# An antibody Fv against deoxyuridine 5'-triphosphate nucleotidohydrolase

Target, deoxyuridine 5'-triphosphate nucleotidohydrolase: MYRAGSFVAQHISPVTDEQVQPNGVDLTLDSVLEQVEPGRIGREGKTIGERRELDLADADTESYHLEPGGYVLQYAETVHIPDGHVGFIYPRSSLMRNSCMLNTAVWDAGYEGKGEGLLQVHHPIELERGARVAQIVLTKANHNETYDGSYQGERTDPTP

Starting heavy (HC) and light (LC) variable domains, each numbered sequentially: VH: QVQLVESGGGVVQPGRSLRLSCAASGFTKNNYNMHWVRQAPGKGLEWVALIFGGGGIKYYADSVKGRFTISRDNSKNTVYLQVNTLRAEDTALYYCARRLNDDSPMFAVDFAYWGQGTLVTVSS VL: QSVLTQPPSVSAAPGQMVTISCSGSSSNIGFYDVSWYQHLPGTAPKLLIYDDNKRPSGIPDRFSGSKSGTSVTLGITGLQTGDEADYYCGTGDRNLERSVFGGGTKLTVL

Predicted starting complex, target first:
């Protein structure tokens, strides 16, 4: 059973009224990265290829100009996936209407962090930092264990 | 029997530091969100800090932000509150508290489980 | 000062009924579920009500909670001298990004 947007918003911070949707919460853009080195997925381990934040095309509006290609979007909100639930991210429809796809992995119960998504760009697009780009939804799920993966706590450390 | 036991309180001078501990036992899961709540003499309850089960998400009351640090060691089932730069107004009984429900909202205050508190007295 | 407003005190005779109010805003009571606590001197606070109107195991049904808009009410019927205590409402606030308690209400049973 998918949860109401008001429930989802209770597990995200910060959150504004404009981000709360009927069945989910819109997430906003923090940064855009591109892959600059190859990665490797082996039977017993993995290497994530080095990523680099793109330069802003316009510093005044804090905008990225994206040519066709694959990019990693970093979301600005801290998300906690509550026990008994699983999370999924879908694109905001305006990305699809501009020839983009946004893909997610499964967000397991107990995950804490500011997550990421894969943006596939098929026609040039401009994205401003802080724009709503995605929607997270939560559904009830029976799970064996809570998240204990390598991305736990990602991008949540307070920097002195 | 589920139990929360606070320790680390004491009498200290202004500007000094203490480390408070909250040891949990008897719970079936150890990845719960944990809170600190304090009560100054003659005053009401004041929420102080929150740490999420994974230890990455932390929130603080404005009155302690920048001076207090919450942390946890899940292998020891223990949550800590480092209380730095103590002021007279930090004098209080400090409780740790745990929510009733695993799927409670981020800032839930459905605290069914409390310790007995540890007293911090800041006097010159 | 708390963003949740409670009357500082209320009183009633044994056997009577009393209500304790807690007023907030759309960022707290209007957004999150509310809990109520009984606090007796020398003890830890005791959860009376959670999720606006639910009672934990062991809490008698003479304690009740209700919500209307951005306000909640704790009701206590059949007052007993042992009900003399401080009572707190508590909830989250999404604008402050934290948990909050009301200032507390002292109940005197006369």
């Amino acid at each position: 059973m998918y949860r109401a947007g008001s429930f989802v918003a209770q597990h995200i911070s910060p959150v504004t009224d404009e981000q709360v949707q009927p069945n989910g919460v819109d997430l906003t853009l923090d940064s855009v990265l591109e892959q600059v080195e190859p990665g490797r997925i082996g039977r017993e381990g993995k290497t994530i290829g080095e990523r680099r934040e793109l330069d802003l095309a316009d510093a005044d509006t804090e905008s990225y100009h994206l040519e066709p290609g694959g990019y990693v979007l970093q979301y600005a909100e801290t998300v906690h996936i509550p026990d008994g639930h699983v999370g999924f991210i879908y694109p905001r429809s305006s990305l699809m209407r501009n020839s983009c796809m946004l893909n997610t992995a499964v967000w397991d119960a107990g995950y804490e962090g500011k997550g990421e998504g894969l943006l596939q760009v098929h026609h040039p697009i401009e994205l401003e930092r802080g724009a709503r780009v995605a929607q997270i939804v939560l559904t009830k799920a029976n799970h064996n264990e809570t998240y204990d993966g390598s991305y736990q706590g990602e991008r949540t450390d307070p920097t002195p | 029997q589920v139990q929360l036991v606070e320790s680390g309180g004491g009498v200290v001078q202004p500007g000094r530091s203490l480390r408070l501990s909250c040891a949990a036992s008897g719970f079936t899961k150890n990845n719960y969100n944990m809170h600190w709540v304090r009560q100054a003499p003659g005053k009401g309850l004041e929420w102080v800090a929150l740490i999420f089960g994974g230890g990455g998400i932390k929130y603080y009351a404005d009155s302690v932000k920048g001076r207090f640090t919450i942390s946890r060691d899940n292998s020891k089932n223990t949550v800590y509150l480092q209380v730095n730069t103590l002021r007279a107004e930090d004098t209080a009984l400090y409780y740790c508290a745990r929510r009733l429900n695993d799927d409670s909202p981020m800032f839930a205050v459905d605290f069914a489980y409390w310790g007995q508190g540890t007293l911090v007295t800041v006097s010159s | 000062q708390s963003v949740l407003t409670q009357p500082p005190s209320v009183s009633a005779a044994p056997g009577q009924m009393v209500t304790i109010s807690c007023s907030g805003s759309s960022s707290n009571i209007g957004f999150y579920d509310v809990s109520w606590y009984q606090h007796l001197p020398g003890t830890a606070p005791k959860l009376l009500i959670y999720d606006d109107n639910k009672r934990p195991s062991g809490i008698p049904d003479r304690f009740s909670g209700s919500k209307s808009g951005t306000s909640v009410t704790l009701g206590i019927t059949g007052l007993q001298t042992g009900d003399e205590a401080d009572y707190y409402c508590g909830t989250g606030d999404r604008n402050l990004e934290r948990s909050v308690f009301g200032g507390g209400t002292k109940l005197t049973v006369l």

Every structure and effect on binding here is a computed estimate, not a measurement.

## LC CDR1 and the contact with S13

Round 1 makes LC Y32G, removing a ring that rests against target Q10. The predicted effect is strongly negative. The model cannot place the antibody reliably, suggesting that the ring helps seat this loop.

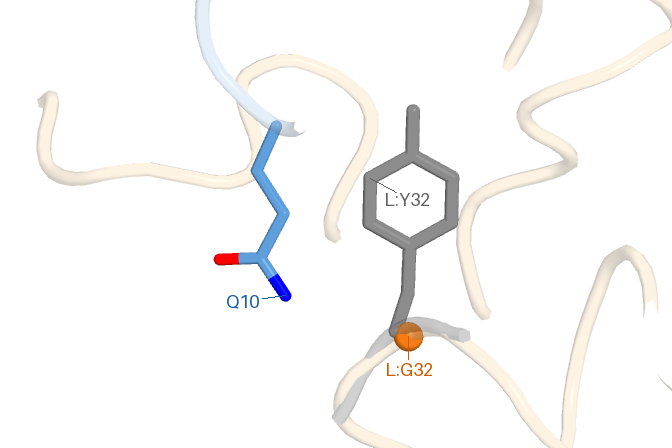
LC Y32G laid onto the parent's pose near Q10, with the old side chain gray, the new residue orange and the target blue. In every panel, a dashed line is a polar contact in that particular model; the text follows the consensus of the predictions, so the two can differ.

Round 2 combines HC N33D and HC F107K. The asparagine grazes target H80, and the phenylalanine lies against target S13. The pair ranks far lower, with no dependable binding mode. Either new charge could be poorly accommodated.

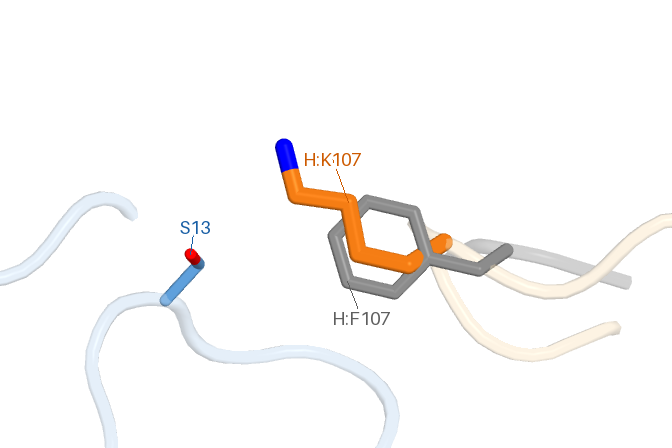
HC F107K beside target S13.

Round 3 tries LC F31V, where the phenylalanine covers target A9 and Q10 and its backbone hydrogen-bonds to Q10. The calculation heavily disfavors it, and the docking becomes uncertain. A short, branched valine probably cannot span the same surface.

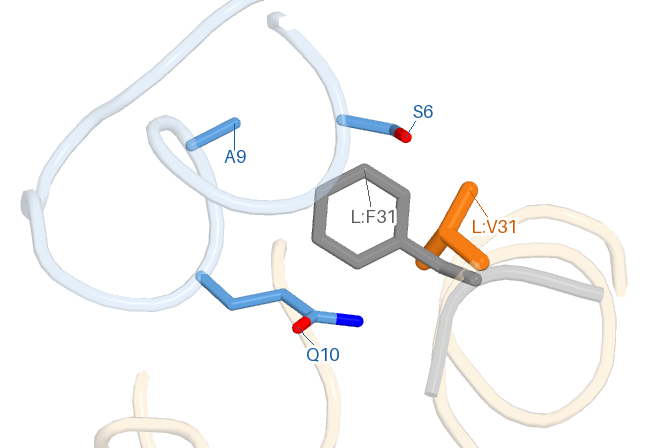
LC F31V with target S6, A9 and Q10.

## Around D83 and the base of HC CDR3

In round 4, HC K29R accompanies HC D102Y. The lysine forms a salt bridge with target D83, while the aspartate presses against that same acid. The pair comes out ahead in the prediction and becomes the parent. Arginine keeps the bridge, and tyrosine touches D83 without a like charge. Relief of repulsion is plausible, though neither substitution is isolated.

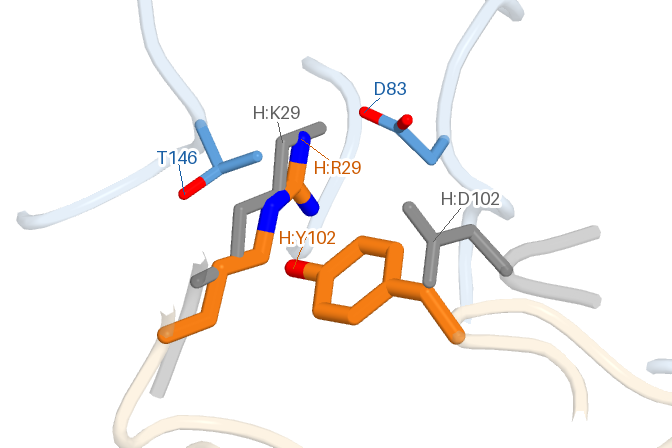
HC D102Y and HC K29R near target D83 and T146.

Round 5 introduces HC R99Y at a position with no consistent target contact. It is expected to enhance affinity and is carried forward. The tyrosine makes no lasting contact either, but HC D103 gains a salt bridge to target R3 and contact with F7. HC G55 replaces HC G53 in bonding to target E112, and LC E97 leaves target P14. The benefit seems indirect, perhaps through the shape of CDR3.

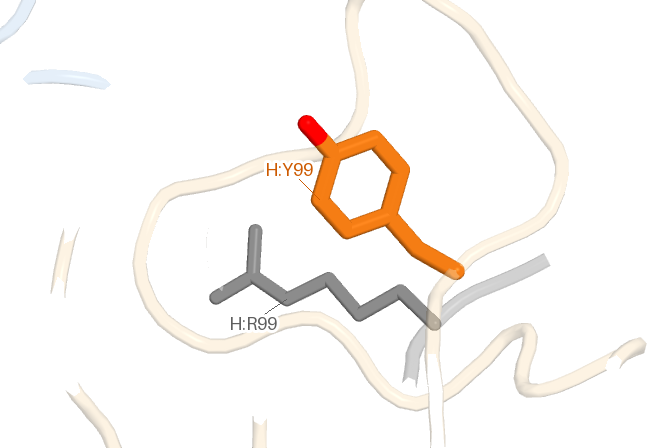
HC R99Y, with no target residue close enough to draw.

Round 6 pairs HC S104R, at a serine that only brushes target H11, with HC F107L, at the ring against target S13. The variant falls far behind in the prediction and has no trustworthy pose. Added bulk and charge or the missing ring could be responsible.

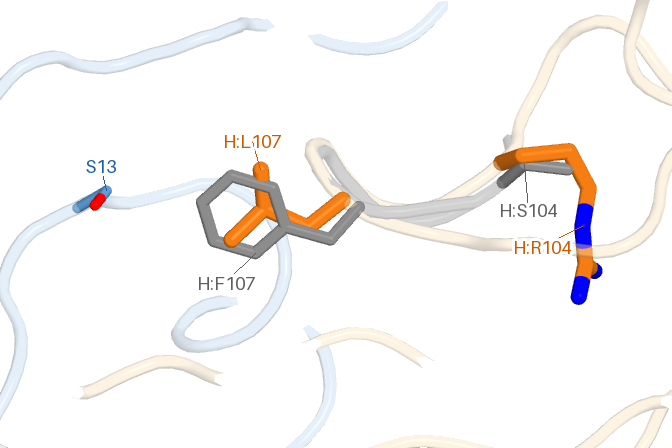
HC S104R and HC F107L, with target S13.

## The heavy-chain loops between E112 and R3

Round 7 makes HC F52N and HC M106H. The phenylalanine contacts target H80 and E112; the methionine lies along target H11, I12 and S13, its backbone bonded to that of Q10. The pair is expected to reduce affinity sharply. Both new residues hydrogen-bond to E112, and the histidine now sits against H80, but HC G54, G55 and G56 lose their backbone bonds to E112. The polar side chains may be competing with the glycine loop.

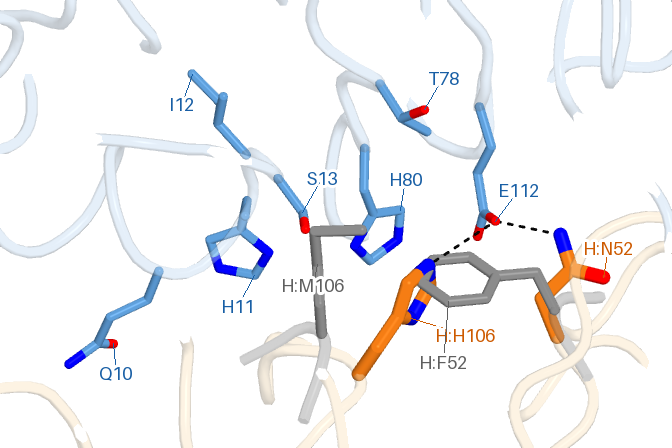
HC M106H and HC F52N among target Q10–S13, T78, H80 and E112.

Round 8 tests HC G55Y, in that E112-binding loop, with HC Y102H, against target D83. The design ranks much lower. Both contacts survive, and the new tyrosine reaches target Q152 and G153. However, HC N31 loses its bond to target T146, HC G56 its bond to T156, and HC F52 its contact with E112. The added bulk may displace the loop, although the histidine could also contribute.

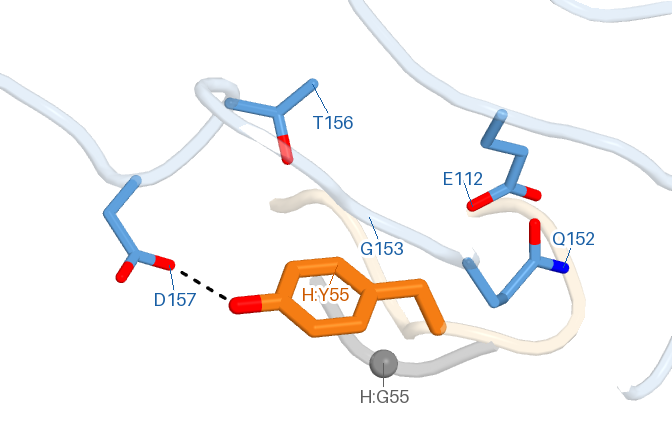
HC G55Y near target E112, Q152, G153, T156 and D157.

Round 9 brings HC G54S and HC P105Y, replacing a glycine bonded to target E112 and a proline touching target Q10. The calculation strongly disfavors them. Both contacts persist, and serine adds a bond to E112 and touches Q152. Yet HC G55 and G56 release E112, and HC D103 loses its bridge to target R3. Glycine and proline may each be maintaining a loop shape.

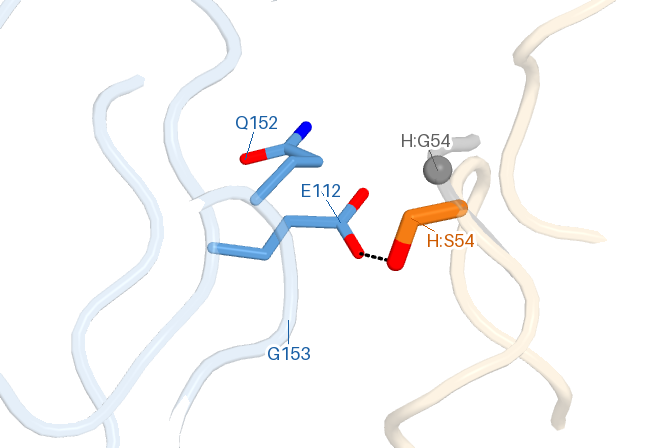
HC G54S with target E112, Q152 and G153.

Round 10 combines HC R29K, at the bridge to target D83, with HC D103E, whose aspartate pairs with target R3 and touches F7 and H85. The predicted effect is neutral, so the parent stays. These contacts all remain; the glutamate's backbone gains a bond to target H11, while HC G56 loses its bond to E112. Charge appears to matter more here than side-chain length.

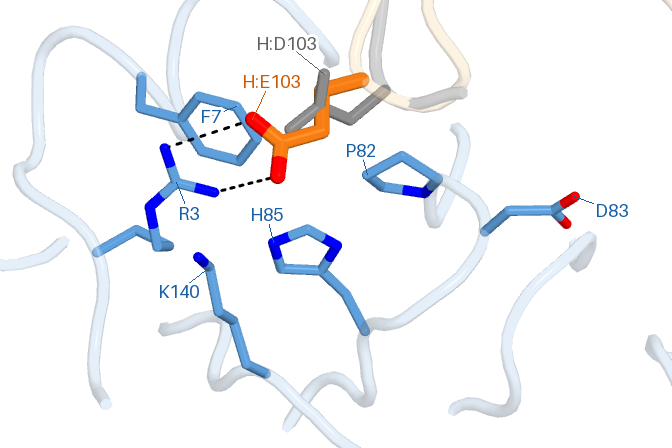
HC D103E among target R3, F7, P82, D83, H85 and K140.

## HC CDR3 along Q10 to S13

Round 11 takes HC F107L alone, replacing the ring against target S13. It ranks far lower, and the model settles on no reliable complex. This substitution could therefore account for round 6 by itself. Hydrophobicity is apparently insufficient, and the flat ring probably matters.

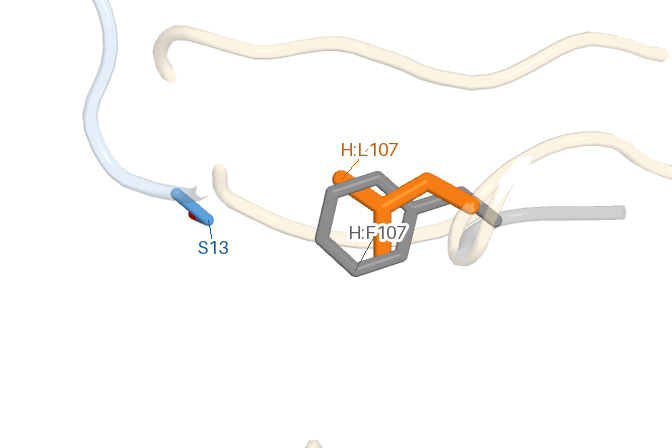
HC F107L beside target S13.

Round 12 joins HC G55R, at a backbone bond to target E112, with HC P105L, at the contact with target Q10. The predicted effect is severely negative, leaving the pose unresolved. Altered loop geometry would fit rounds 8 and 9, but neither position is tested alone.

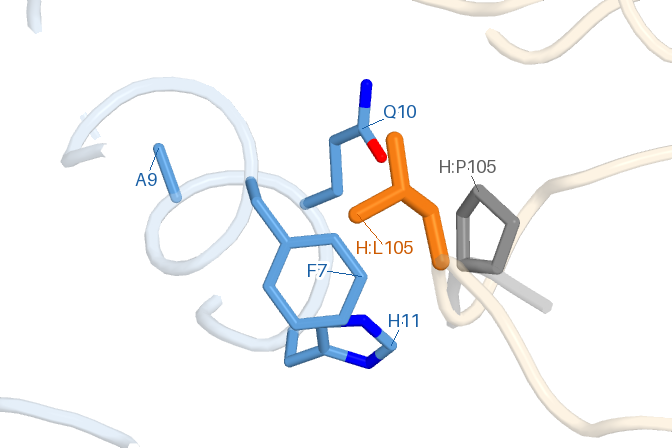
HC P105L laid onto the parent's pose near target F7, A9, Q10 and H11.

In round 13, HC M106Q replaces the methionine lying along target H11 to S13. It comes out behind in the prediction. Glutamine keeps the backbone bond to Q10 and the H11 contact but loses I12 and S13, and HC G55 releases target E112. As with histidine earlier, a polar group seems to suit this patch less well than methionine's nonpolar chain.

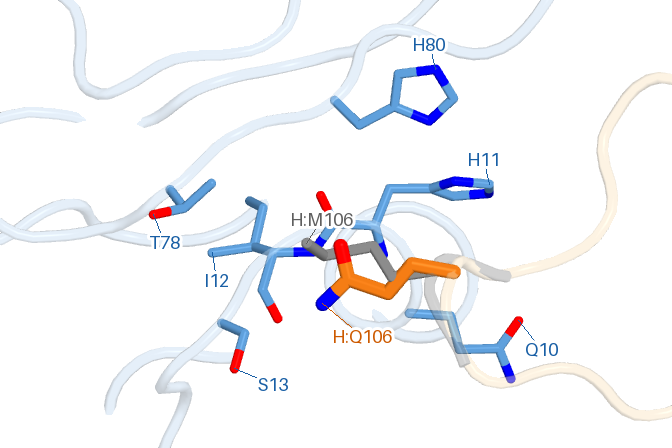
HC M106Q with target Q10–S13, T78 and H80.

## HC CDR2 at E112

Round 14 makes HC F52M and HC I57V. The phenylalanine meets target H80 and E112, and the isoleucine meets T78, E112 and T156. The calculation favors the pair, which becomes the parent. Those contacts hold, while the backbones of HC V57 and G53 gain bonds to E112, and that of HC D103 to target H11. Slimmer nonpolar side chains may let the loop settle closer, though their separate contributions are unknown.

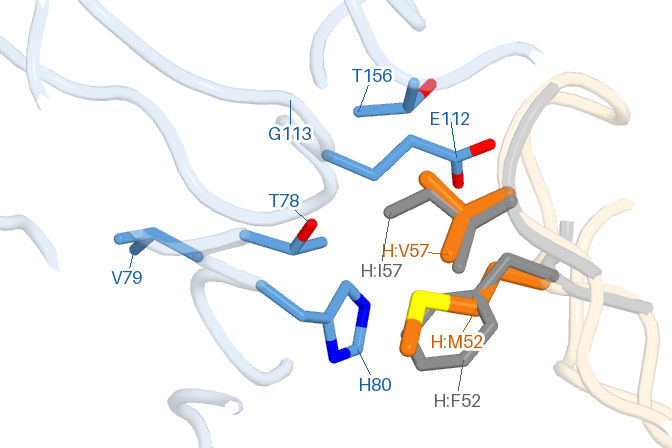
HC I57V and HC F52M against target T78, V79, H80, E112, G113 and T156.

Round 15 tries HC G54P, at a glycine whose backbone bonds to target E112. A large reduction in affinity is expected. Proline touches target G110 instead, while HC G55 loses E112 and HC G56 loses T156. Proline lacks an amide hydrogen and, like serine, probably restricts a turn that needs glycine's freedom.

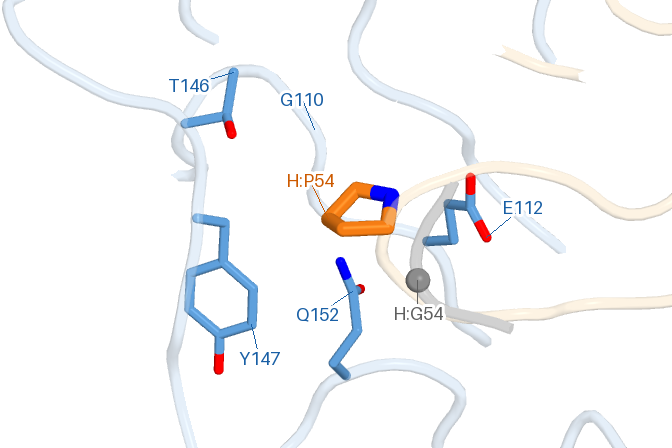
HC G54P near target G110, E112, T146, Y147 and Q152.

## The whole interface

The best design is that of round 14, carrying HC K29R, F52M, I57V, R99Y and D102Y. It ranks far higher than the start, with a confidently predicted interface.

Its sequence: VH: QVQLVESGGGVVQPGRSLRLSCAASGFTRNNYNMHWVRQAPGKGLEWVALIMGGGGVKYYADSVKGRFTISRDNSKNTVYLQVNTLRAEDTALYYCARYLNYDSPMFAVDFAYWGQGTLVTVSS VL: QSVLTQPPSVSAAPGQMVTISCSGSSSNIGFYDVSWYQHLPGTAPKLLIYDDNKRPSGIPDRFSGSKSGTSVTLGITGLQTGDEADYYCGTGDRNLERSVFGGGTKLTVL

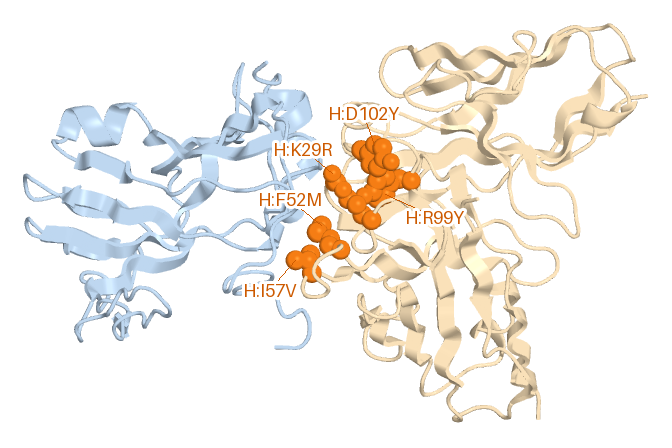
The final complex, target pale blue and binder pale orange, with side chains that differ from the start as orange spheres.

The predictions favor gripping target E112 with the backbone of HC G53–G56, flanked by nonpolar HC M52 and V57. Along target A9–S13, they favor aromatic LC F31, LC Y32 and HC F107, together with HC M106 and, less certainly, HC P105. Target D83 suits a basic residue at HC 29 and a neutral tyrosine at HC 102, while target R3 suits either acid at HC 103. Tyrosine at HC 99 seems to help from behind the interface.

The calculations argue against shrinking those three aromatics, making HC 106 polar, or adding side chains to the glycine loop, where a new contact tends to come at the expense of backbone hydrogen bonds.